The target was the bacterial tRNA threonylcarbamoyladenosine biosynthesis protein TsaE: MTASEVYETASPEATEALGEALSKGFKSGDVIALIGELGAGKTCFVRGAAKGIGAVSRVKSPSFTLVNIYEGGKFALYHLDLYRLSNADEFYNAGLEEYVYARGVCVIEWADKVPALLKDCGVVIRFTHSGEKERVITVERRDE

The starting design was a 64-residue minibinder: GDFDPANYERAPSIVPFVDGGEPRLLVLAVLVRRAVDPRSPEGIAEFRRATAALADAWFRARRQ

In silico complex, binder last:
């Protein structure tokens, strides 16, 4: 299998722009893993993706502060941030997989905290630092 | 006048390049005027000019 695509961004604004550009190719049912260090641009990317699908509101779940729901666009975009999870059991005990299989697109920061979930992600996006403001962002799509 | 950010919006632009023999994609957030139709000849030219300027600056800084 060939090529992941490798993107370079020089600023948070460019990382947001990448999210906007790539979200135009998202389809309902997509599950997208965002993997990278804290501050690597994952949340900037999500903000751009929400803009690119035309979302007009963001609702934070009062019961699950890890979940942000972007509504009003082409489809719902569920943003899960698993940074605070201690283990995979917490993910399942909280019932968070319902967002993964909901109608819409699910974007999961720190998806490698739940390795079984990562295997089911159709797209894996990795964020690495390449300079002070610069990032290398690798997009890997799973074949059938 | 002076540049007024309220009159501009950011548009994604993707510029292919090669780094160490490997293809890469430079991602830019270029500023374009809100009042100009992006599909018009003027809008297309503005977008290309902004892309080229920002890409050139990025490549120049990288060589330093």
């Amino acid at each position: 299998m060939t090529a992941s695509e490798v993107y370079e961004t020089a600023s948070p604004e460019a990382t947001e722009a990448l999210g906007e550009a790539l979200s135009k190719g998202f389809k309902s049912g997509d599950v997208i893993a965002l993997i990278g260090e804290l501050g690597a641009g994952k949340t900037c990317f999500v903000r751009g993706a929400a803009k690119g699908i035309g979302a007009v509101s963001r609702v934070k779940s009062p019961s699950f502060t890890l979940v942000n729901i972007y509504e009003g666009g082409k489809f719902a975009l569920y943003h899960l941030d698993l940074y605070r999870l201690s283990n995979a059991d917490e993910f399942y005990n909280a019932g968070l997989e319902e967002y993964v299989y909901a109608r819409g697109v699910c974007v999961i920061e720190w998806a490698d905290k739940v390795p079984a979930l990562l295997k089911d992600c159709g797209v894996v996006i990795r964020f690495t630092h390449s300079g002070e403001k610069e990032r290398v962002i690798t997009v890997e799509r799973r074949d059938e | 006048g002076d540049f007024d950010p309220a009159n501009y919006e950011r548009a994604p632009s993707i510029v292919p390049f090669v780094d160490g023999g490997e293809p890469r994609l430079l991602v830019l957030a270029v500023l374009v005027r809100r009042a100009v139709d992006p599909r018009s000849p003027e809008g297309i030219a503005e977008f290309r000019r902004a892309t080229a300027a920002l890409a050139d600056a990025w490549f120049r800084a990288r060589r330093q």

The site combined an exposed strand edge of the target, E5 to T9, with the neighbouring helix face, E13 to A21. In the binder's second strand, L25 and V27 paired with that edge through backbone hydrogen bonds. In its first strand, R10 and P12 lay against the target helix, while I14 and F17 met the target strand. Binder R24 and R62 formed salt bridges with target E8.

All structures and binding effects here were computed rather than measured, and may be mistaken. Swaps were made in the binder, each time on the best design so far, called the template.

## Mutant 1: positions 19, 24, 25, 29

Swapping D to S at position 19, R to V at 24, L to G at 25 and A to V at 29 was predicted to be strongly damaging. No reliable complex emerged. Any relief from removing the negative charge near target E8 may have been outweighed by losing the R24 salt bridge and putting flexible glycine in the pairing strand.

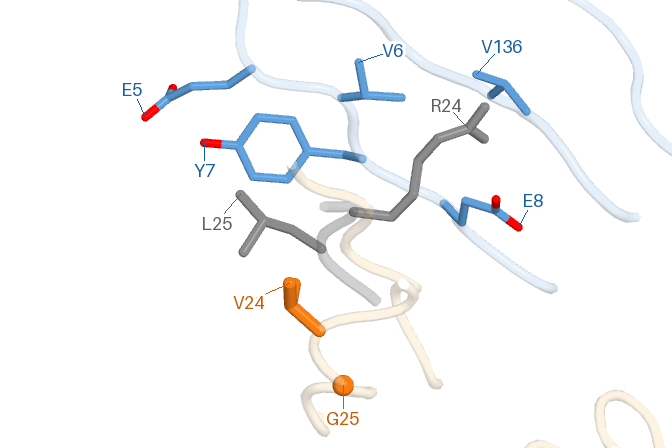
R to V at 24 and L to G at 25, overlaid on the template's pose, with old side chains gray, new ones orange and target E5 to E8 and V136 blue. Dashes in these pictures mark polar contacts in a single prediction; the text follows the consensus of the predictions, so the two can differ.

## Mutant 2: positions 14, 27, 29, 62

This mutant combined I to T at position 14, V to S at 27, A to V at 29 and R to I at 62. The predicted effect was strongly negative, and the binder's placement became uncertain. V27 had nestled among target Y7, T9, A17 and L18, a largely nonpolar patch that serine probably suited poorly. The charge at 62 that paired with target E8 was also gone.

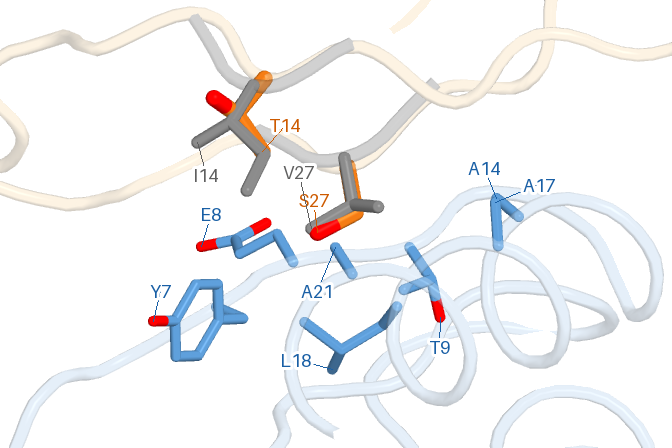
V to S at 27 and I to T at 14, overlaid near target Y7, T9, A17 and L18.

## Mutant 3: positions 25, 43

L to P at position 25 with G to A at 43 was predicted to be severely damaging. No dependable binding geometry remained. Position 43, in the binder's helix, had made no lasting target contact, whereas the L25 backbone had bonded to target V6 and E8. Proline lacks the amide hydrogen used in such pairing, making it the likelier cause.

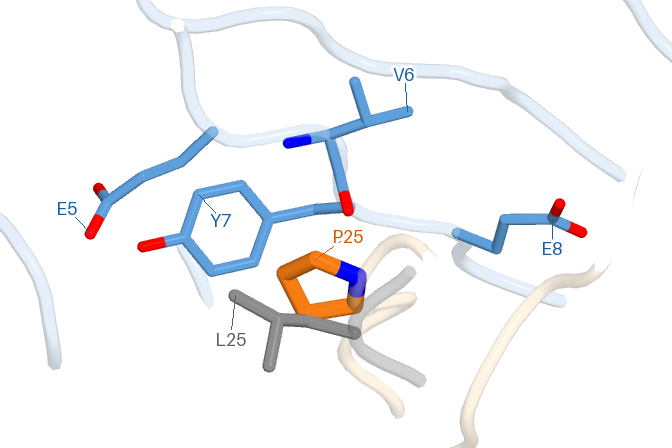
L to P at 25, overlaid beside target E5 to E8.

## Mutant 4: positions 10, 12, 25, 44

For R to E at position 10, P to Y at 12, L to A at 25 and I to A at 44, the predicted effect was strongly negative. The binder could not be placed with confidence. Glutamate may have repelled target E13, where R10 had rested, and tyrosine may have crowded the spot P12 had filled against target A17, E20 and A21.

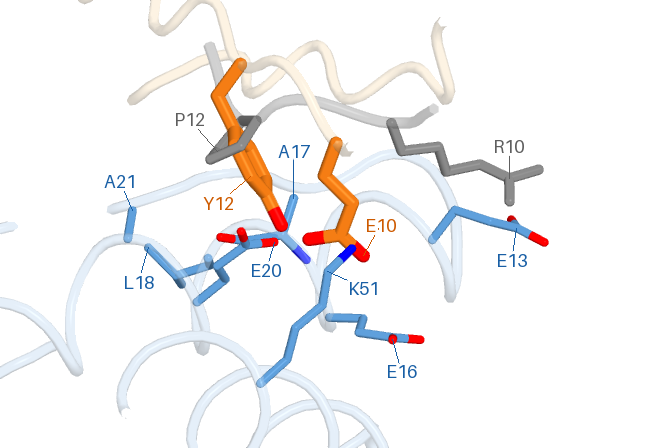
P to Y at 12 and R to E at 10, overlaid near target E13, A17, E20 and A21.

## Mutant 5: positions 12, 24, 25, 28

The swaps were P to V at position 12, R to Q at 24, L to Q at 25 and L to F at 28. Together they were predicted to be highly damaging, leaving no trustworthy pose. Neutral glutamine could not reproduce the R24 salt bridge to target E8, though altered packing against target Y7 and the target helix may also have mattered.

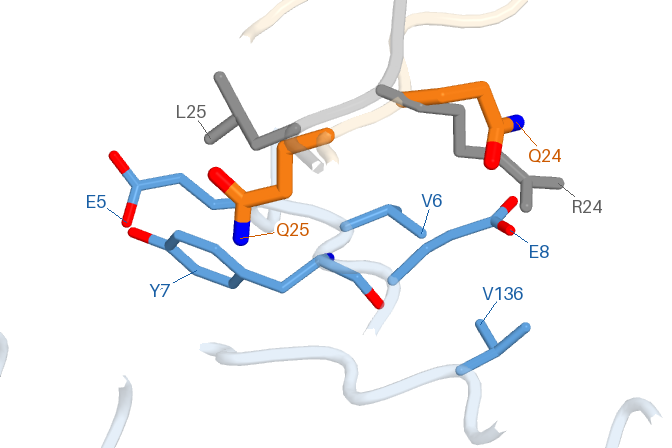
L to Q at 25 and R to Q at 24, overlaid beside target E5 to E8.

## Mutant 6: positions 29, 58

A to L at position 29 and W to Y at 58 had a strongly negative predicted effect. L29 reached beyond target E13 to A14 and A17, and Y58, in the binder's helix, hydrogen-bonded to target E8. However, binder R10 lost target E13, and binder P12 lost target A17 and E20. The bulkier leucine may have lifted the first strand off the target helix, costing more than the new contacts returned.

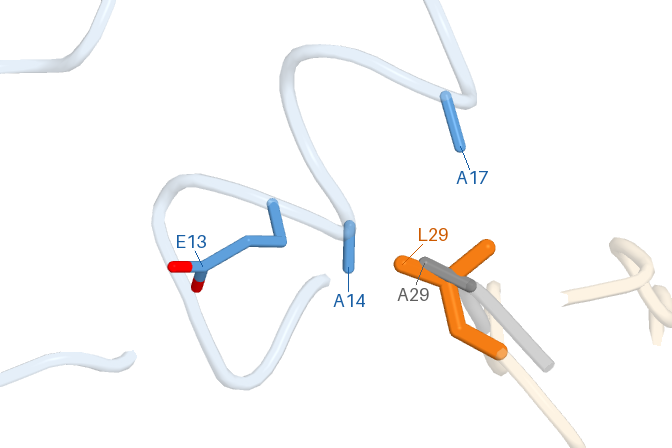
A to L at 29, with target E13, A14 and A17.

## Mutant 7: positions 17, 19

Changing F to M at position 17 and D to E at 19 was predicted to be very damaging, and the complex became uncertain. Both first-strand positions had been close to target E8. Methionine gave up the ring that had leaned on it, while the longer glutamate may have brought like charges closer.

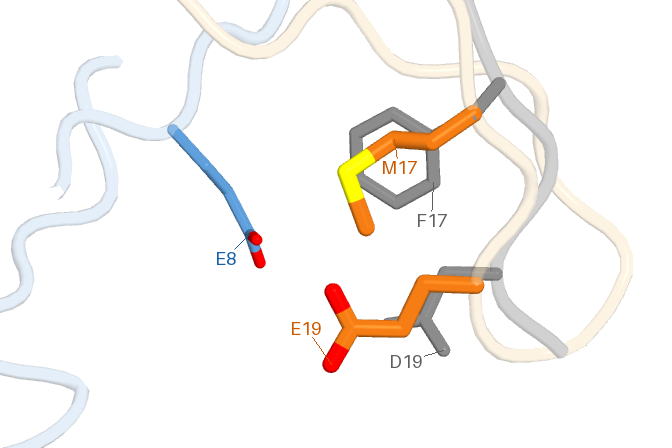
F to M at 17 and D to E at 19, with target E8.

## Mutant 8: positions 10, 26, 27, 28

R to K at position 10 accompanied L to G at 26, V to A at 27 and L to M at 28. The predicted effect was sharply negative, with no convincing docked arrangement. Alanine probably underfilled the space between target Y7 and L18, and the adjacent glycine may have loosened the pairing strand.

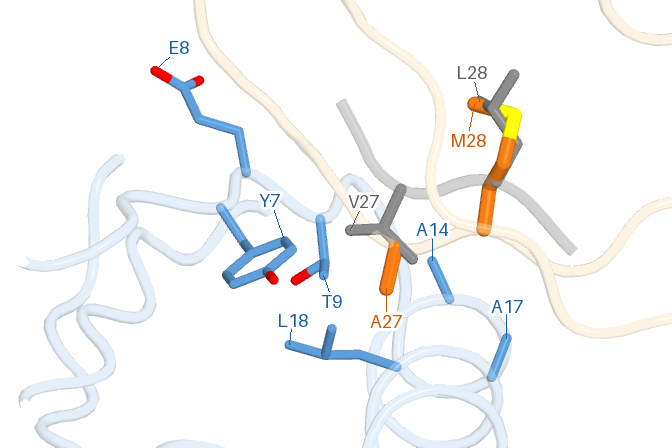
V to A at 27 and L to M at 28, overlaid near target Y7, T9, A17 and L18.

## Mutant 9: positions 53, 54

A to E at position 53 with L to M at 54 was predicted to be advantageous, and this mutant became the template. Neither helix position touched the target consistently before or after, so contacts did not explain the gain. An effect on the binder's own fold was possible.

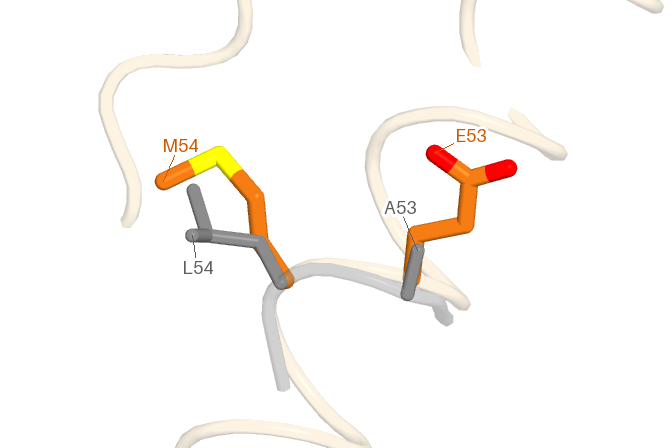
A to E at 53 and L to M at 54, with no target residue near enough to draw.

## Mutant 10: positions 24, 27, 29, 62

Swapping R to N at position 24, V to A at 27, A to M at 29 and R to W at 62 was predicted to be severely damaging. The binder had no reliable placement. Both arginines that had paired with target E8 were removed while the central valine shrank, plausibly weakening charge pairing and nonpolar packing at once.

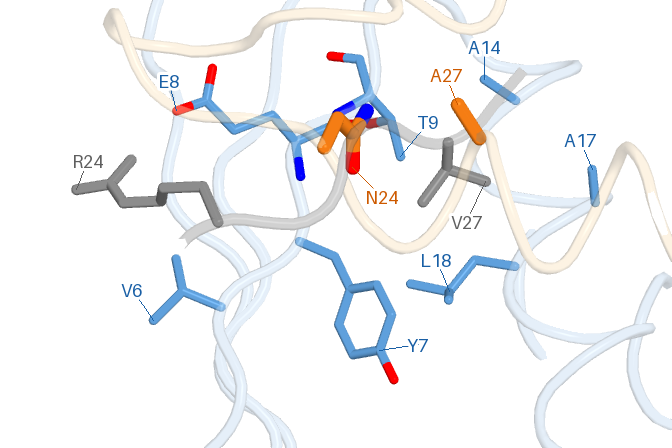
V to A at 27 and R to N at 24, overlaid near target V6 to T9, A17 and L18.

## Mutant 11: positions 10, 17, 25, 27

This mutant carried R to M at position 10, F to Y at 17, L to Q at 25 and V to R at 27. Its predicted effect was strongly negative, and its pose was unresolved. All four positions had touched the target, but a long, charged arginine seemed especially ill suited to valine's place against target Y7 and L18.

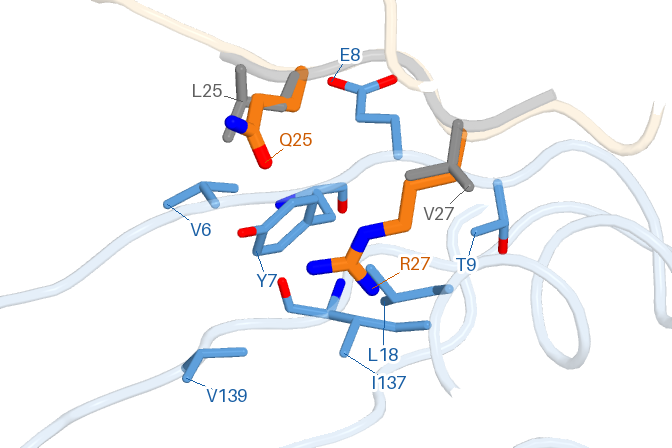
V to R at 27 and L to Q at 25, overlaid near target V6 to T9 and L18.

## Mutant 12: positions 17, 25

F to H at position 17 and L to A at 25 were together predicted to be highly damaging. No credible complex was obtained. Alanine could in principle keep the backbone bonds, but offered little to replace the template leucine's contact with target E5 and Y7. Histidine also made the ring facing target E8 smaller and more polar; either swap could have been responsible.

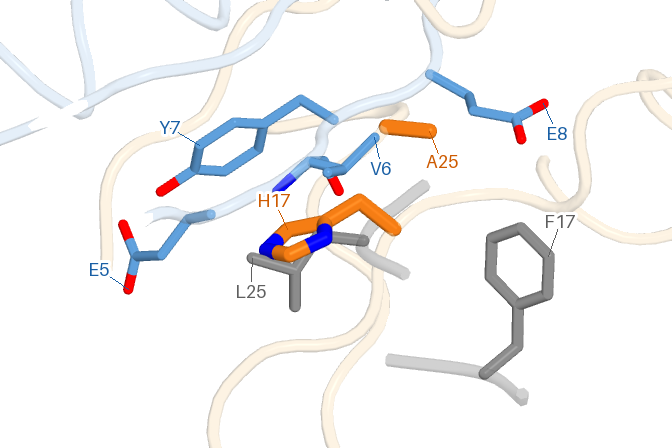
L to A at 25 and F to H at 17, overlaid beside target E5 to E8.

## Mutant 13: positions 2, 10, 35, 53

D to P at position 2, R to F at 10, A to D at 35 and E to R at 53 were predicted to be tolerated, with no clear change, so the template stayed. F10 kept the contact with target E13 and added a backbone hydrogen bond to target K51, suggesting that positive charge at 10 was dispensable. The loop and helix swaps made no persistent target contact.

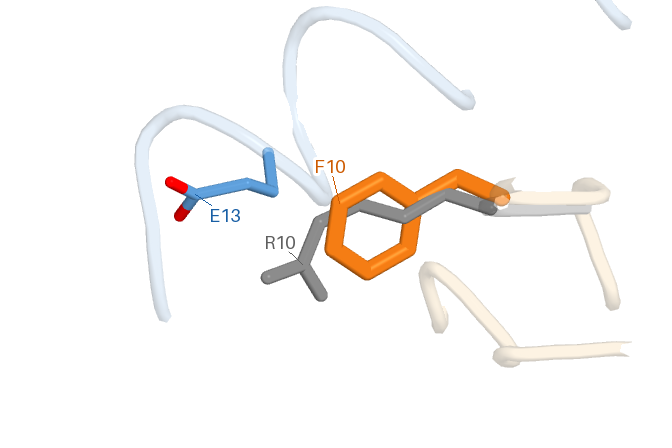
R to F at 10, with target E13.

## Mutant 14: positions 12, 24, 25, 26

With P to W at position 12, R to N at 24 and L to Y at both 25 and 26, the predicted effect was strongly negative. The binding geometry was left in doubt. Tryptophan may have been too large for the surface around target A17 and A21, and asparagine lacked the charge to pair with target E8.

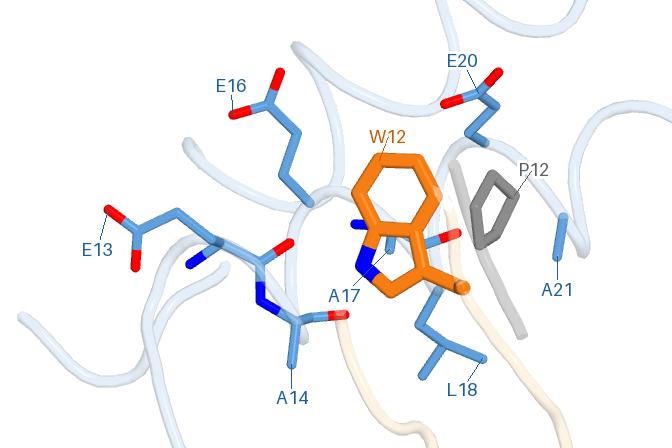
P to W at 12, overlaid near target A17, E20 and A21.

## Mutant 15: positions 10, 26

R to Q at position 10 with L to I at 26 was predicted to be damaging. Like F10 earlier, Q10 touched target E13 and made a backbone hydrogen bond to target K51. Isoleucine only grazed target E8, as leucine had, so the contacts left the decline unexplained.

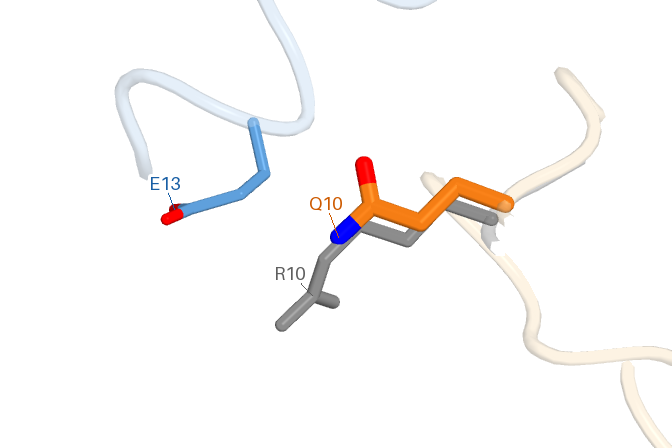
R to Q at 10, with target E13.

## Mutant 16: positions 25, 58

For L to I at position 25 and W to F at 58, the predicted effect was negative. I25 kept the backbone pairing and its contact with target Y7, but lost target E5. Binder I14 also lost target Y7, and binder V27 lost target T9. F58 stayed at the fringe, so isoleucine's branching near the backbone may have disturbed the neighbouring packing, although the swaps were not separated.

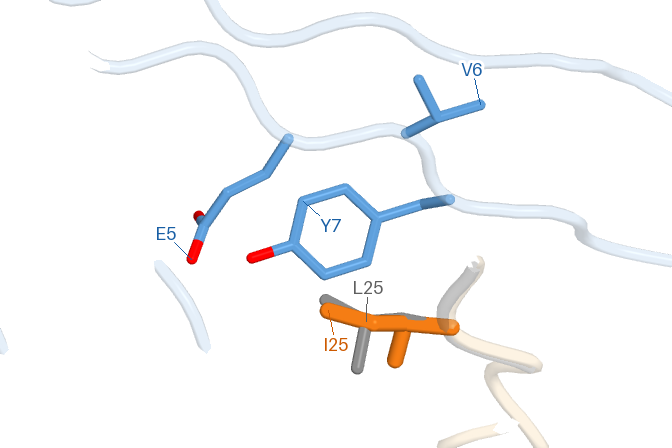
L to I at 25, with target E5, V6 and Y7.

## Mutant 17: positions 25, 29, 57, 58

The swaps L to N at position 25, A to P at both 29 and 57, and W to A at 58 were predicted to be strongly damaging. No dependable pose was found. A57 had made no steady contact with the target, but proline there could have broken the binder's helix, and removing the adjacent tryptophan could have left a cavity.

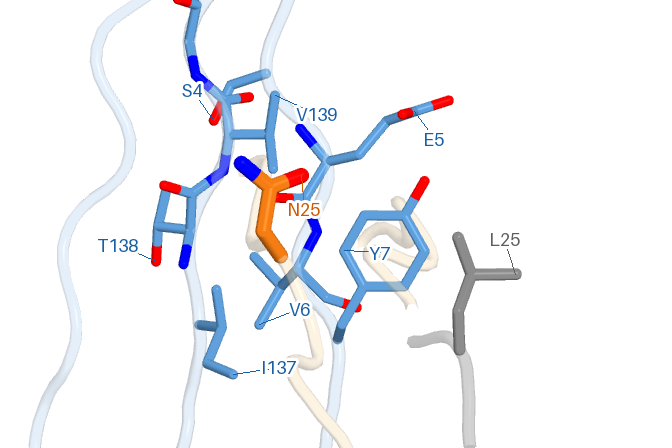
L to N at 25, overlaid near target S4 to Y7 and I137 to E140.

## Mutant 18: positions 11, 25, 29, 58

A to S at position 11, L to N at 25, A to P at 29 and W to F at 58 had a positive predicted effect, and this mutant became the template. N25 no longer touched target E5, but kept the strand pairing and target Y7 contact, and added a hydrogen bond to the backbone of target V6. P29 reached target A14 as well as E13, and binder R24 gained packing against target E8. S11 made no lasting contact, and F58 merely brushed target E8 and A10.

No single swap could be credited. Since mutant 17 also carried N25 and P29, its decline probably came from its helix swaps.

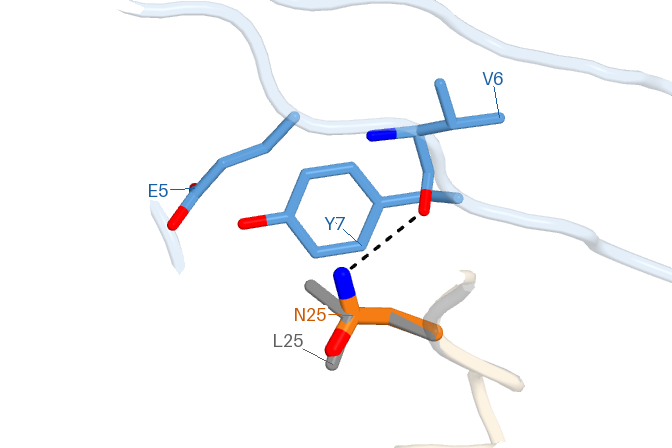
L to N at 25, with target E5, V6 and Y7.

## The resulting design

Mutant 18 was the best overall, with predicted binding far better than the start. It carried E53 and M54 from mutant 9, plus S11, N25, P29 and F58.

Its sequence was: GDFDPANYERSPSIVPFVDGGEPRNLVLPVLVRRAVDPRSPEGIAEFRRATAEMADAFFRARRQ

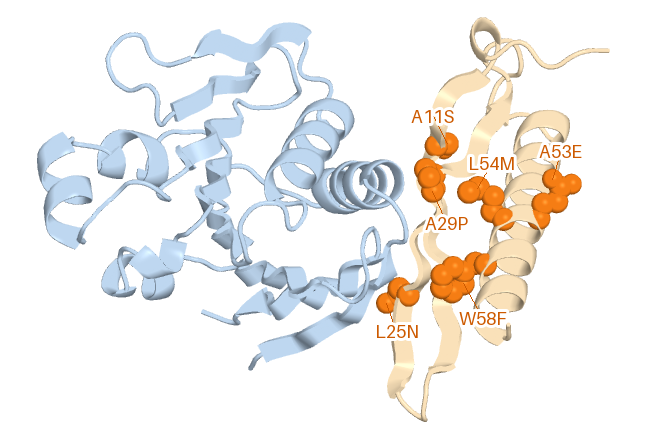
The final complex, with the target pale blue, the binder pale orange and side chains that differ from the start as orange spheres.

## What the target wanted

The predictions favored a binder strand paired with target V6 and E8 through positions 25 and 27, with valine at 27 filling the nonpolar patch between the target's strand and helix. Position 25 suited leucine or, in the final combination, an asparagine that bonded to the target backbone. Around target E8, the favored designs kept arginines at 24 and 62 and phenylalanine at 17, while I14 covered target Y7. Against the target helix they kept compact residues: proline at 12 and alanine or proline at 29. Position 10 accepted arginine or phenylalanine.

The predictions disfavored combinations with glycine at 25 or 26, proline at 25, smaller or polar residues at 27, bulk at 12 or 29, loss of either salt bridge, or proline and alanine at helix positions 57 and 58. Every mutant held several swaps, so these preferences for individual positions remained inferences.